# Optimizing a nanobody against an archaeal HTH arsR-type domain

The target was an HTH arsR-type domain-containing protein from an unclassified archaeon. Domains of this family are typically DNA-binding transcriptional regulators.

Target sequence: MLGLDLYNVDEQKKFLKELDMLECLTQKRIEIIRAIASSQPKSIRALSRLLERNIKNVFEDLLLLERNNFISFHEEGKNRQPIIRVRKIVFYFNNKGGEHGGQG

The binder was a nanobody, a single antibody domain that contacts its target mainly through three loops, CDR1 to CDR3. Both chains are numbered sequentially.

Starting design: EVQLLESGGGLVQPGGSLRLSCAASGRLDDLIGMAWFRQAPGKERELVSEILGSGHKLYADSVKGRFTISRDNSKNTLYLQMNSLKPEDTAVYYCNAIILRGDNTVNYWGQGTLVTVSS

The two are predicted to dock like this:
């Protein structure tokens, strides 16, 4: 049986955590990930110039990405370099522990 | 410079509630976010919750549904409403502010307020 069982509290909590991760990946935050992966900017200022975005907003997006474990920061002299920490994201939409018998 | 002063900690029984406050003063221009961290004896300091300038809120898994972060911008005060407290929540709670200075961030920390959850 494949699907989400919303009556299973443990599986519901796991699904909600996965939705939080998906909400983090907005178009602008995906652009940040692409820019880091392709150009490996040495600082957040360099990243903000590459993206042509306000540096404060780039910092906010980077913090959200870091809290969700998509990136980390490496100290590079006086600069903080964003580093990709995720190479692959796999989502399985398969509810194995449901209590909802007879659901087809 | 920024000064952060936490208050509202204390002794509470399991299942009880507390509201922490953090009064921020000084140069708060270019604030990126504010957060609550906690540190239990013998453990590393961990993020409990944060609120960014855009209004995005983040919670540690261990406190989701029990804790609520909020900020009163008119008073430059950060709050943490802690409900359904457990002994595992016992820690010193620290207020943190992340501010953009030039091309880098600077973190400011308060001195902490102790929360003890014990019967």
């Amino acid at each position: 049986m494949l699907g989400l069982d919303l009556y299973n509290v443990d599986e519901q909590k796991k699904f909600l955590k996965e939705l939080d991760m998906l909400e983090c990946l907005t178009q602008k935050r995906i652009e940040i990930i692409r820019a880091i992966a392709s150009s490996q900017p040495k600082s957040i200022r360099a990243l903000s110039r590459l993206l042509e975005r306000n540096i404060k907003n780039v910092f906010e997006d980077l913090l959200l990405l870091e809290r969700n474990n998509f990136i980390s920061f490496h100290e590079e002299g006086k600069n903080r370099q964003p580093i990709i920490r995720v190479r692959k994201i796999v989502f399985y939409f398969n509810n194995k522990g449901g209590e909802h018998g007879g659901q087809g | 410079e920024v000064q952060l002063l936490e208050s509202g900690g204390g002794l509470v029984q399991p299942g009880g509630s507390l509201r922490l406050s953090c009064a921020a003063s000084g140069r708060l221009d270019d604030l990126i976010g504010m957060a609550w961290f906690r540190q239990a004896p013998g453990k590393e300091r961990e993020l409990v919750s944060e609120i960014l300038g855009s209004g995005h809120k983040l919670y540690a898994d261990s406190v989701k549904g029990r804790f609520t972060i909020s900020r009163d911008n008119s008073k430059n005060t950060l709050y943490l409403q802690m409900n359904s407290l457990k002994p595992e929540d016992t820690a010193v709670y620290y207020c943190n502010a992340i501010i953009l200075r030039g091309d880098n961030t600077v973190n400011y920390w308060g001195q902490g307020t102790l929360v003890t959850v014990s019967s």

All structures and outcomes here are computed: they report how a structure prediction model saw each interface, and nothing was measured in a laboratory. Whether any of these designs binds is unknown.

In the starting model, the nanobody sat across target helices carrying Arg45, Lys56, Phe59, Glu60, Leu64 and Arg67, and reached a loop at Lys78 to Arg80. In CDR1, Ile32 lay against Phe59 and Glu60. In CDR2, Leu52, His56 and Leu58 gathered around Leu64, Ser54 hydrogen-bonded to Glu60, and Glu50 formed a salt bridge with Arg67. In CDR3, Leu100 covered Lys56 and Phe59, Asp103 paired with Arg45, and Asn104 and Thr105 reached the loop. Each mutant below was compared with the parent sequence, meaning the best design up to that point.

## Ile32→Lys and Leu58→Asp

These mutations placed charges at two hydrophobic positions. Ile32 in CDR1 had rested on the target's Phe59 and Glu60, and Leu58 in CDR2 on its Leu64 and Arg67.

Predicted affinity decreased sharply, so the parent sequence stayed. The model no longer settled on a binding pose, leaving no new contacts to interpret. A likely reason is that charged side chains were poor replacements for greasy ones beside Phe59 and Leu64.

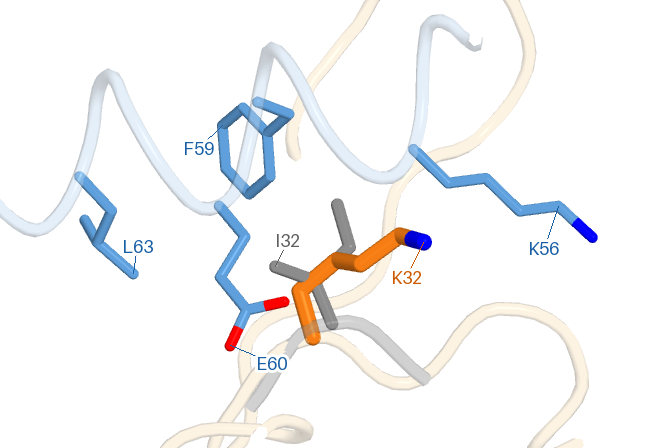
Ile32→Lys near the target's Lys56, Phe59, Glu60 and Leu63, with the old side chain in gray, the new one in orange and the target's residues in blue. Dashes in these pictures mark polar contacts in a single prediction; the discussion ignores those that don't recur across predictions.

## Leu52→Arg and Ile98→Leu

Leu52 in CDR2 had packed against the target's Glu60 and Leu64. Ile98 in CDR3 had made only light contact with Leu63 and Arg67. The first mutation introduced a long positive side chain, and the second exchanged one hydrophobic residue for another.

The mutant showed a large decrease in predicted affinity and was not carried forward. Again no reliable pose emerged. Arginine's charge probably suited the surroundings of Leu64 badly, although the pairing leaves the role of Leu98 open.

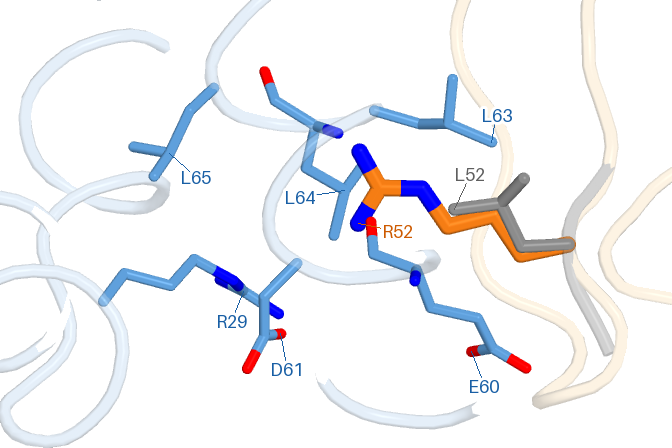
Leu52→Arg, laid onto the earlier design's pose, near the target's Glu60, Leu63 and Leu64.

## Thr105→Gly and Asn107→Thr

Both mutations fell late in CDR3. Thr105 had lain against the target's Phe59 and hydrogen-bonded to Arg80, while Asn107 had no steady contact with the target.

Predicted affinity increased greatly, and this mutant became the parent sequence. Gly105 now hydrogen-bonded to Arg80 through its backbone, and Thr107 also hydrogen-bonded to Arg80. Elsewhere, Asp30 gained a salt bridge with the target's Lys56, and Ile98 packed on Phe59 and Leu63. Removing the side chain at 105 may have let the loop settle closer, but the two mutations were not tested apart.

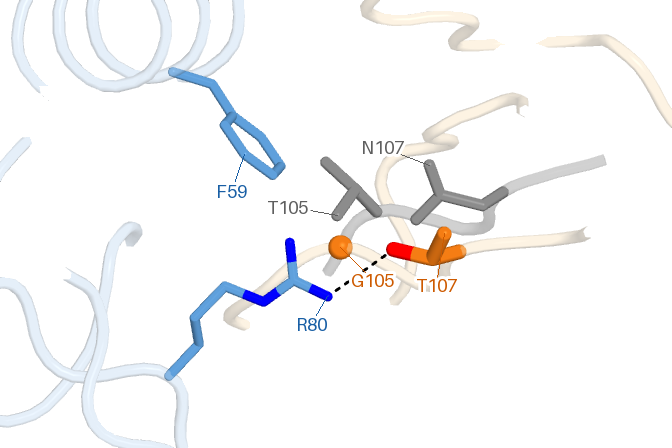
Thr105→Gly and Asn107→Thr near the target's Phe59 and Arg80.

## Leu58→Phe and Gly105→Pro

Leu58 had covered the target's Leu64 and Arg67, and Gly105 held Arg80 through its backbone. The mutations brought in a larger aromatic ring and a rigid residue.

The result was a plain decrease in predicted affinity, and the parent sequence was kept. Phe58 touched Arg67 but no longer Leu64. Pro105 packed on Phe59 without the backbone hydrogen bond to Arg80, and the Asp30 salt bridge with Lys56 also disappeared. Proline's limited ability to form backbone hydrogen bonds probably contributed.

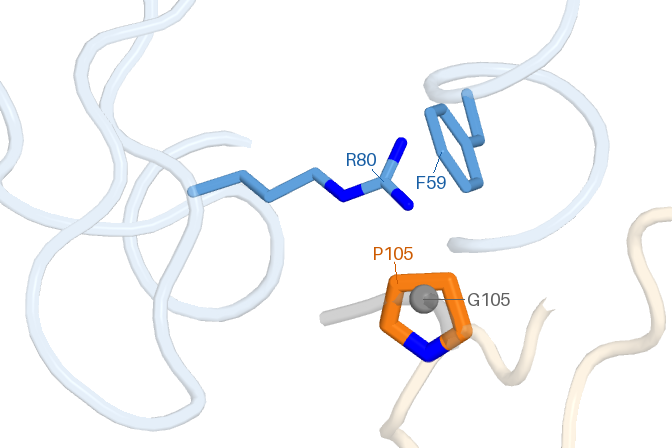
Gly105→Pro near the target's Phe59 and Arg80.

## Leu52→Ile and Gly105→Val

Here Leu52, in contact with the target's Glu60 and Leu64, was exchanged for a hydrophobic residue of equal size but different branching. Gly105, with its backbone hydrogen bond to Arg80, became the bulkier valine.

Predicted affinity dropped heavily, and the mutant was set aside. Its pose was too uncertain to yield contacts. Added bulk at 105 is one plausible cause, but the change at 52 came with it.

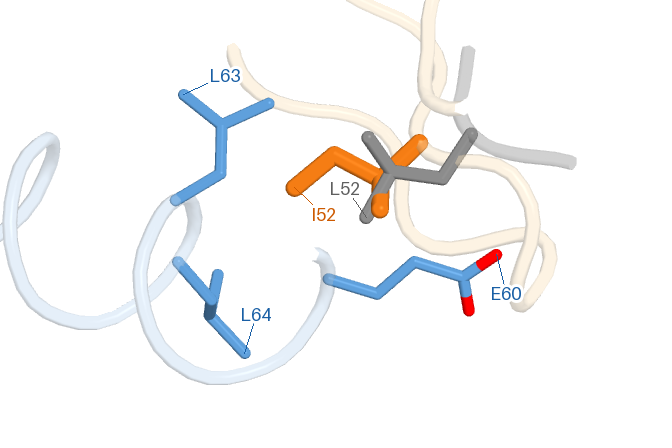
Leu52→Ile near the target's Glu60, Leu63 and Leu64.

## Gly33→Ser and Asn104→Asp

Gly33 in CDR1 had no steady contact. Asn104 in CDR3 lay against the target's Asn79 and Arg80, and its side chain hydrogen-bonded to the backbone of Ile44, Lys78 and Arg80. Its replacement was similar in size but negatively charged.

Predicted affinity increased, and this mutant became the parent sequence. Asp104 kept its packing and a hydrogen bond to the backbone of Arg80, and added a salt bridge with that residue. Ser33 only grazed Leu63. The gain came despite the loss of Thr107's hydrogen bond to Arg80 and a backbone bond between Asp103 and Arg45. The new charge pairing probably helped, though Ser33 may have contributed.

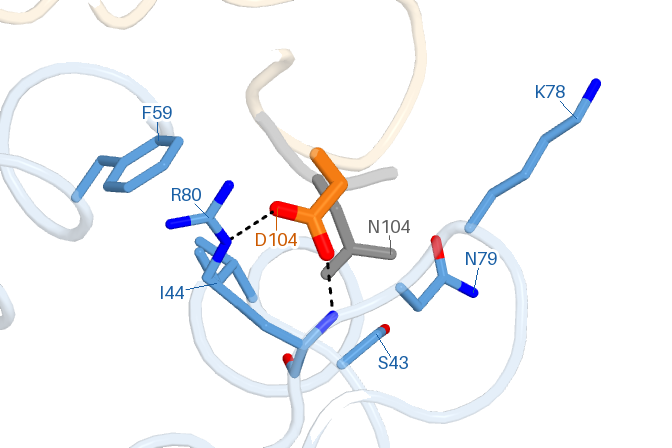
Asn104→Asp near the target's Ile44, Lys78, Asn79 and Arg80.

## Ser33→Val and Asp104→Glu

Ser33 lightly touched the target's Leu63, while Asp104 held Arg80 by a salt bridge and a hydrogen bond to its backbone. Valine brought hydrophobic bulk to 33; glutamate kept the charge at 104 on a longer side chain.

The outcome was a steep fall in predicted affinity, so neither mutation was retained. Val33 did pack on Leu63, but Glu104 kept only faint contacts with Arg45, Lys78 and Asn79, and its salt bridge was gone. The longer acid may simply have fitted this spot less well.

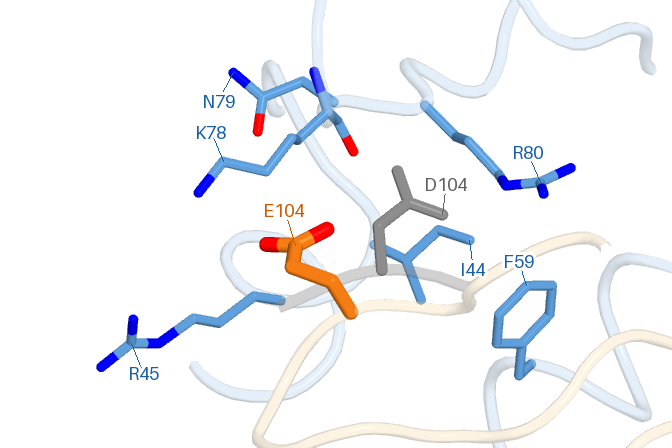
Asp104→Glu near the target's Arg45, Lys78, Asn79 and Arg80.

## Ile32→Phe and Ser54→Lys

Ile32 now packed on the target's Lys56 and Phe59. Ser54 in CDR2 hydrogen-bonded to Glu60 through both backbone and side chain. The mutations introduced a large aromatic and a long, positively charged side chain.

Predicted affinity was much reduced, leaving the parent sequence in place. Phe32 contacted Phe59, Glu60 and Leu63, while Lys54 kept the backbone bond to Glu60 and hydrogen-bonded to Asn57. Farther off, Asp104 shifted toward Ile44 and lost its salt bridge with Arg80. The local contacts looked ample and do not explain the size of the drop; the greater bulk of these side chains is only a possible cause.

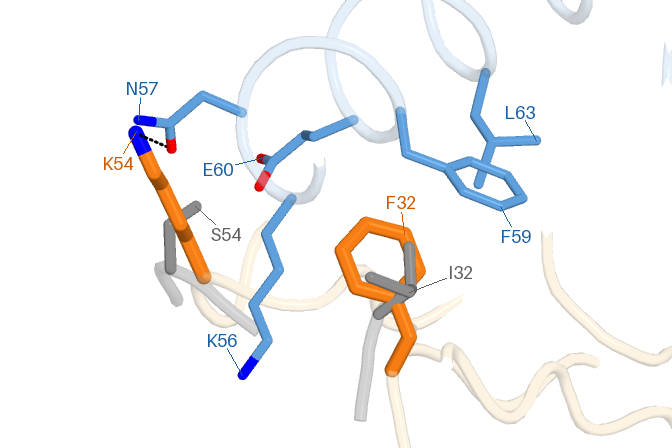
Ile32→Phe and Ser54→Lys near the target's Lys56, Asn57, Phe59, Glu60 and Leu63.

## Ile98→Asp and Asp104→Leu

This pair put an acid where Ile98 had packed on the target's Phe59 and Leu63, and removed the acid that paired with Arg80.

Predicted affinity collapsed, and the parent sequence was unchanged. The model gave no dependable pose. The polarity was probably mismatched at both places: a charge replaced a hydrophobic contact, and a hydrophobic residue replaced a charged one. Which mattered more cannot be told.

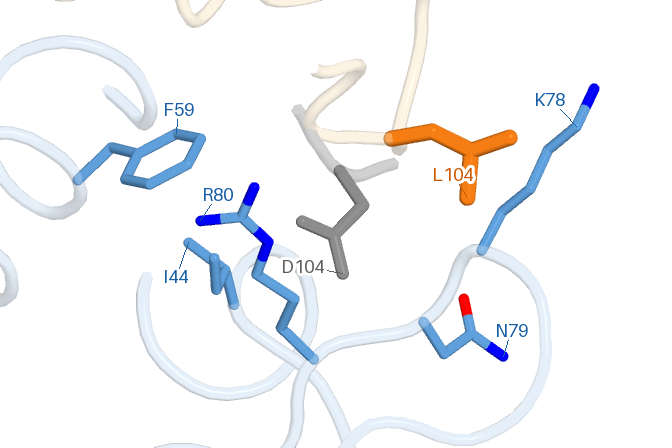
Asp104→Leu near the target's Ile44, Lys78, Asn79 and Arg80.

## Ile32→Val and Leu100→Asn

Ile32 packed on the target's Lys56 and Phe59, and Leu100 in CDR3 on Ile55, Lys56 and Phe59. Valine was a slightly smaller hydrophobic residue; asparagine was polar.

Predicted affinity was essentially unchanged, so the parent sequence was kept. Val32 still covered Phe59, whereas Asn100 only brushed Ile55 and Lys56. The salt bridges from Asp30 to Lys56 and from Asp104 to Arg80 were lost, while Leu31 and Asp103 gained backbone hydrogen bonds to Lys56 and Arg45. Valine's preserved hydrophobic character may have limited the damage.

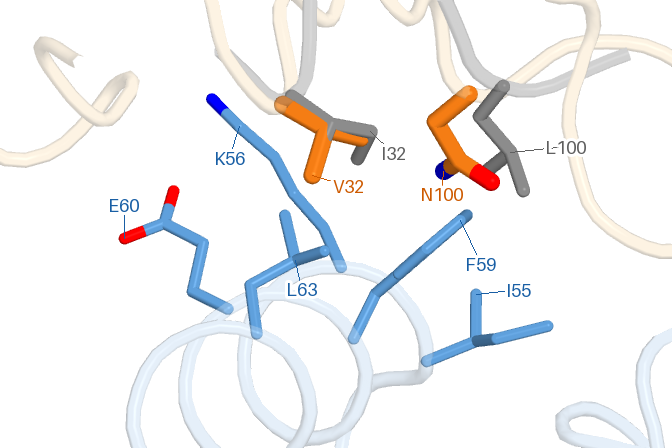
Ile32→Val and Leu100→Asn near the target's Ile55, Lys56, Phe59 and Glu60.

## Gly53→Glu and Gly105→Asp

Both glycines made backbone hydrogen bonds, Gly53 in CDR2 to the target's Glu60 and Gly105 to Arg80. Each was replaced by an acid.

Predicted affinity decreased, and the mutant was dropped. Glu53 kept its backbone bond. Asp105 packed on Phe59 and formed its own salt bridge with Arg80, but Asp104 lost its packing on Arg80 and its bond to that residue's backbone, and moved to Lys78. The two neighboring acids may have competed for the same arginine.

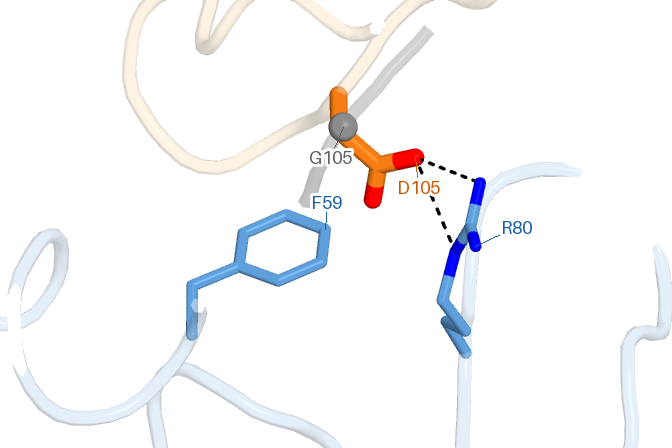
Gly105→Asp near the target's Phe59 and Arg80.

## Asp30→Glu and Ile32→His

Asp30 in CDR1 formed a salt bridge with the target's Lys56, beside Ile32 on Lys56 and Phe59. One mutation lengthened the acid, and the other replaced a hydrophobic side chain with a polar ring.

A large decrease in predicted affinity followed, with no change to the parent sequence. Glu30 lost steady contact. His32 still touched Lys56, Phe59 and Glu60, but Asp103 lost Arg45 and Asp104 lost its salt bridge with Arg80. Histidine's polarity may have suited the Phe59 surface less well than isoleucine.

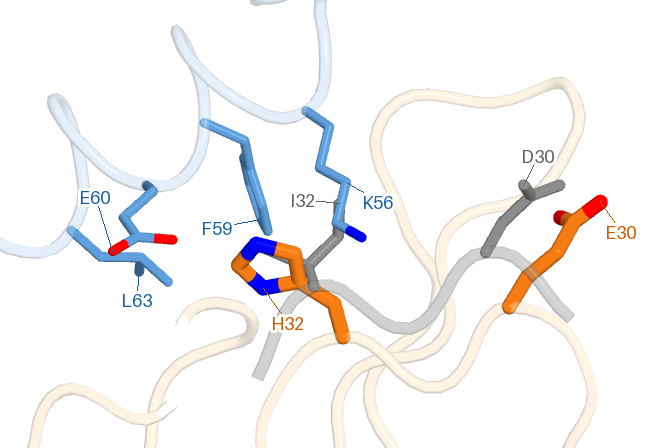
Asp30→Glu and Ile32→His near the target's Lys56, Phe59, Glu60 and Leu63.

## Leu52→Ile and His56→Asn

Leu52 packed on the target's Glu60 and Leu64, and His56, also in CDR2, lightly touched Leu64. Isoleucine returned at 52, this time with a smaller polar residue at 56 and Gly105 intact.

Predicted affinity increased, and this mutant became the parent sequence. Ile52 reached Leu63 as well as Glu60 and Leu64, and Asn56 packed on Leu64. Leu31 gained a backbone hydrogen bond to Lys56. In exchange, Asp30's salt bridge, Leu47's packing on Arg67 and Ser54's backbone bond to Glu60 were lost. Isoleucine's shape may have suited this hydrophobic patch, but the share owed to Asn56 is unknown.

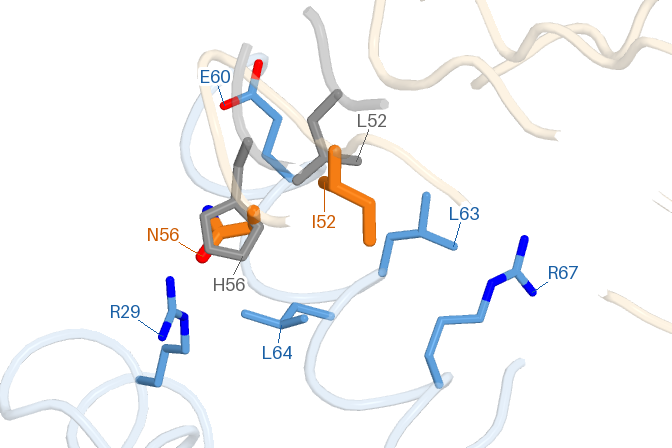
Leu52→Ile and His56→Asn near the target's Glu60, Leu63, Leu64 and Arg67.

## Ser33→Lys and Gly53→Leu

Ser33 and Gly53 made only light contacts, with the target's Leu63 and Glu60 respectively. Both mutations added long side chains.

Predicted affinity fell by a wide margin, and the parent sequence stood. Lys33 packed on Leu63, but Leu53 merely skimmed Lys56 and Glu60. Ile52 lost Leu63, Ile32 lost Glu60, and Leu31 lost its backbone bond to Lys56. The added bulk may have disturbed these neighbors.

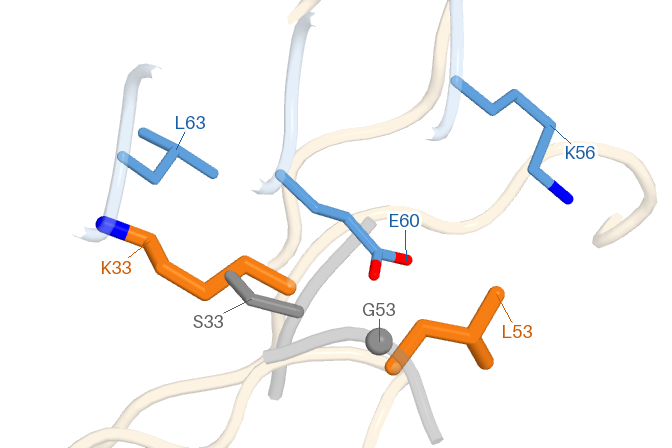
Ser33→Lys and Gly53→Leu near the target's Lys56, Glu60 and Leu63.

## Gly53→Asn and Gly105→Ser

Gly53 lightly touched the target's Glu60, and Gly105 made its backbone hydrogen bond to Arg80. Two small polar side chains took their places.

The mutant had far lower predicted affinity and was not adopted. Asn53 hydrogen-bonded to Glu60, and Ser105 packed on Phe59 and hydrogen-bonded to Arg80. Yet Ile98 lost Phe59, and Asp104 lost Asn79 and its bond to the backbone of Arg80. The new local bonds may have cost better contacts nearby.

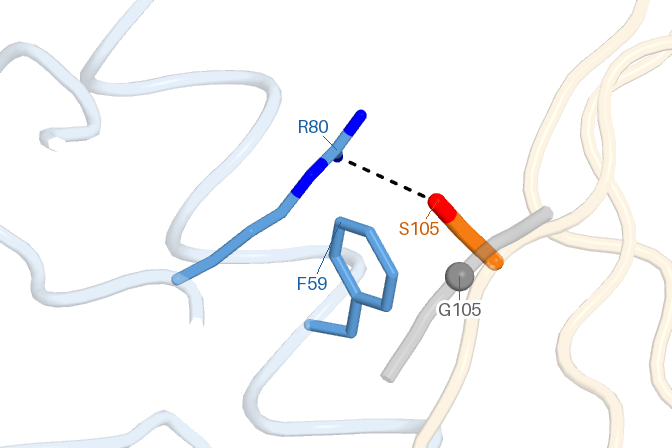
Gly105→Ser near the target's Phe59 and Arg80.

## Gly102→Asn and Asp104→Lys

Gly102 in CDR3 made a backbone hydrogen bond to the target's Arg45, and Asp104 held Arg80. The second mutation reversed the charge at 104.

Predicted affinity went down, so the parent sequence was retained. Asn102 had no steady contact. Lys104 packed on Lys78 and hydrogen-bonded to its backbone, but the salt bridge was gone, as was Gly105's bond to Arg80. A positive side chain was probably ill suited to a loop already carrying Lys78 and Arg80.

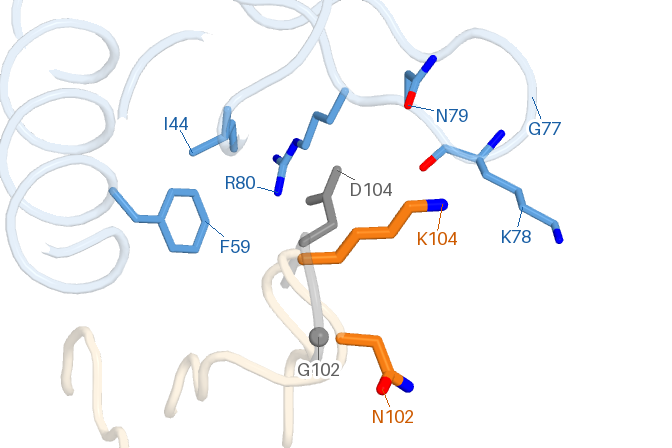
Gly102→Asn and Asp104→Lys near the target's Ile44, Lys78, Asn79 and Arg80.

## Ile32→His and Asp104→Ala

Ile32 packed on the target's Lys56, Phe59 and Glu60, and Asp104 on Asn79 and Arg80. Histidine was tried again, together with an alanine that removed the acid.

Predicted affinity decreased severely, and the parent sequence remained. No trustworthy pose was produced. Alanine could not form a salt bridge with Arg80, which may have added to any cost of histidine.

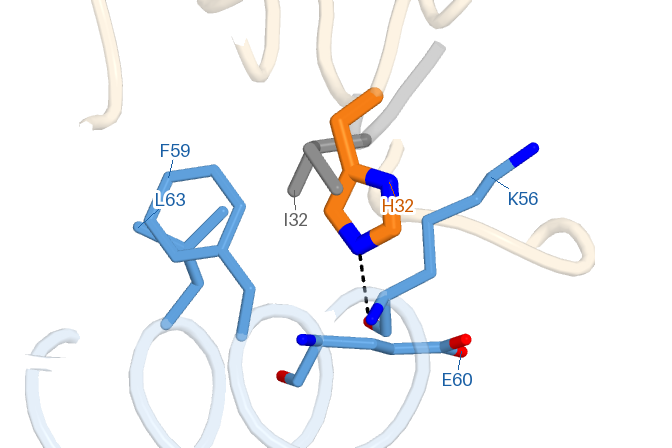
Ile32→His near the target's Lys56, Phe59, Glu60 and Leu63.

## Asp30→Glu and Gly53→Lys

Asp30 now only grazed the target's Lys56, and Gly53 its Glu60. The mutations supplied a longer acid and a positive side chain.

Predicted affinity decreased, and neither mutation was kept. Glu30 did form a salt bridge with Lys56, but Lys53 barely met Glu60, and Leu31 lost its backbone bond to Lys56. These contacts do not clearly explain the outcome.

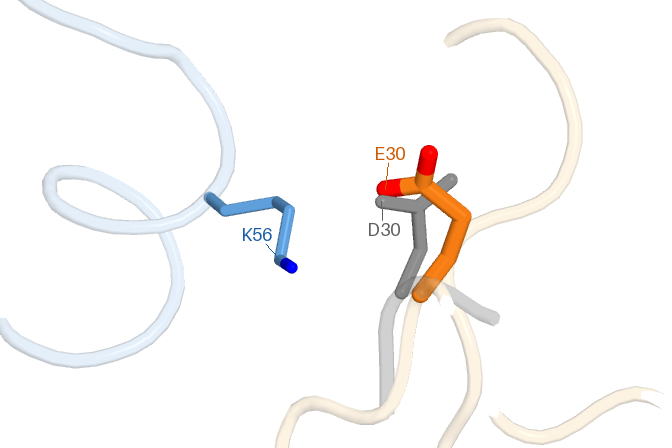
Asp30→Glu near the target's Lys56.

## The best design

The overall best was the mutant carrying Leu52→Ile and His56→Asn on top of Gly33→Ser, Asn104→Asp, Thr105→Gly and Asn107→Thr. Its predicted affinity was far higher than that of the starting design.

Final design: EVQLLESGGGLVQPGGSLRLSCAASGRLDDLISMAWFRQAPGKERELVSEIIGSGNKLYADSVKGRFTISRDNSKNTLYLQMNSLKPEDTAVYYCNAIILRGDDGVTYWGQGTLVTVSS

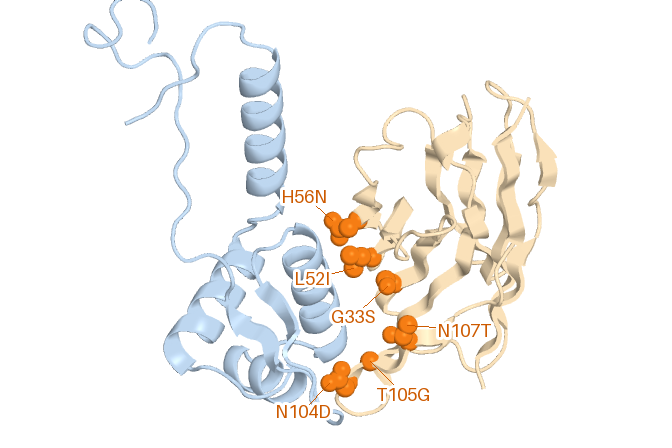
The whole final complex, with the target in pale blue, the binder in pale orange and the side chains that differ from the starting design as orange spheres.

## What this target wants from a binder

The predictions favor a hydrophobic core over the target's Phe59, Leu63 and Leu64, built from binder positions 32, 52, 58, 98 and 100. Position 32 seems to want a mid-sized aliphatic residue: isoleucine served best, valine was tolerated, and mutants with lysine, phenylalanine or histidine there all fared worse. Isoleucine is favored at 52, though it gained only alongside Asn56. Mutants with a charge at 32, 52, 58 or 98 did badly. Position 100 is less certain, since asparagine there came without a clear loss.

At the Arg80 loop, the predictions favor aspartate at 104 and glycine at 105. Glutamate, leucine, lysine and alanine at 104 all came with losses, as did proline, valine, aspartate and serine at 105. Binder acids at 50, 61 and 103 faced the target's Arg67, Lys17 and Arg45 in the final model; they were never varied, so keeping them is a reasonable default rather than a tested rule.

Larger side chains at 33 and 53 are best avoided, as is glutamate at 30. Because every mutant combined two mutations, these lessons describe patterns, not isolated effects.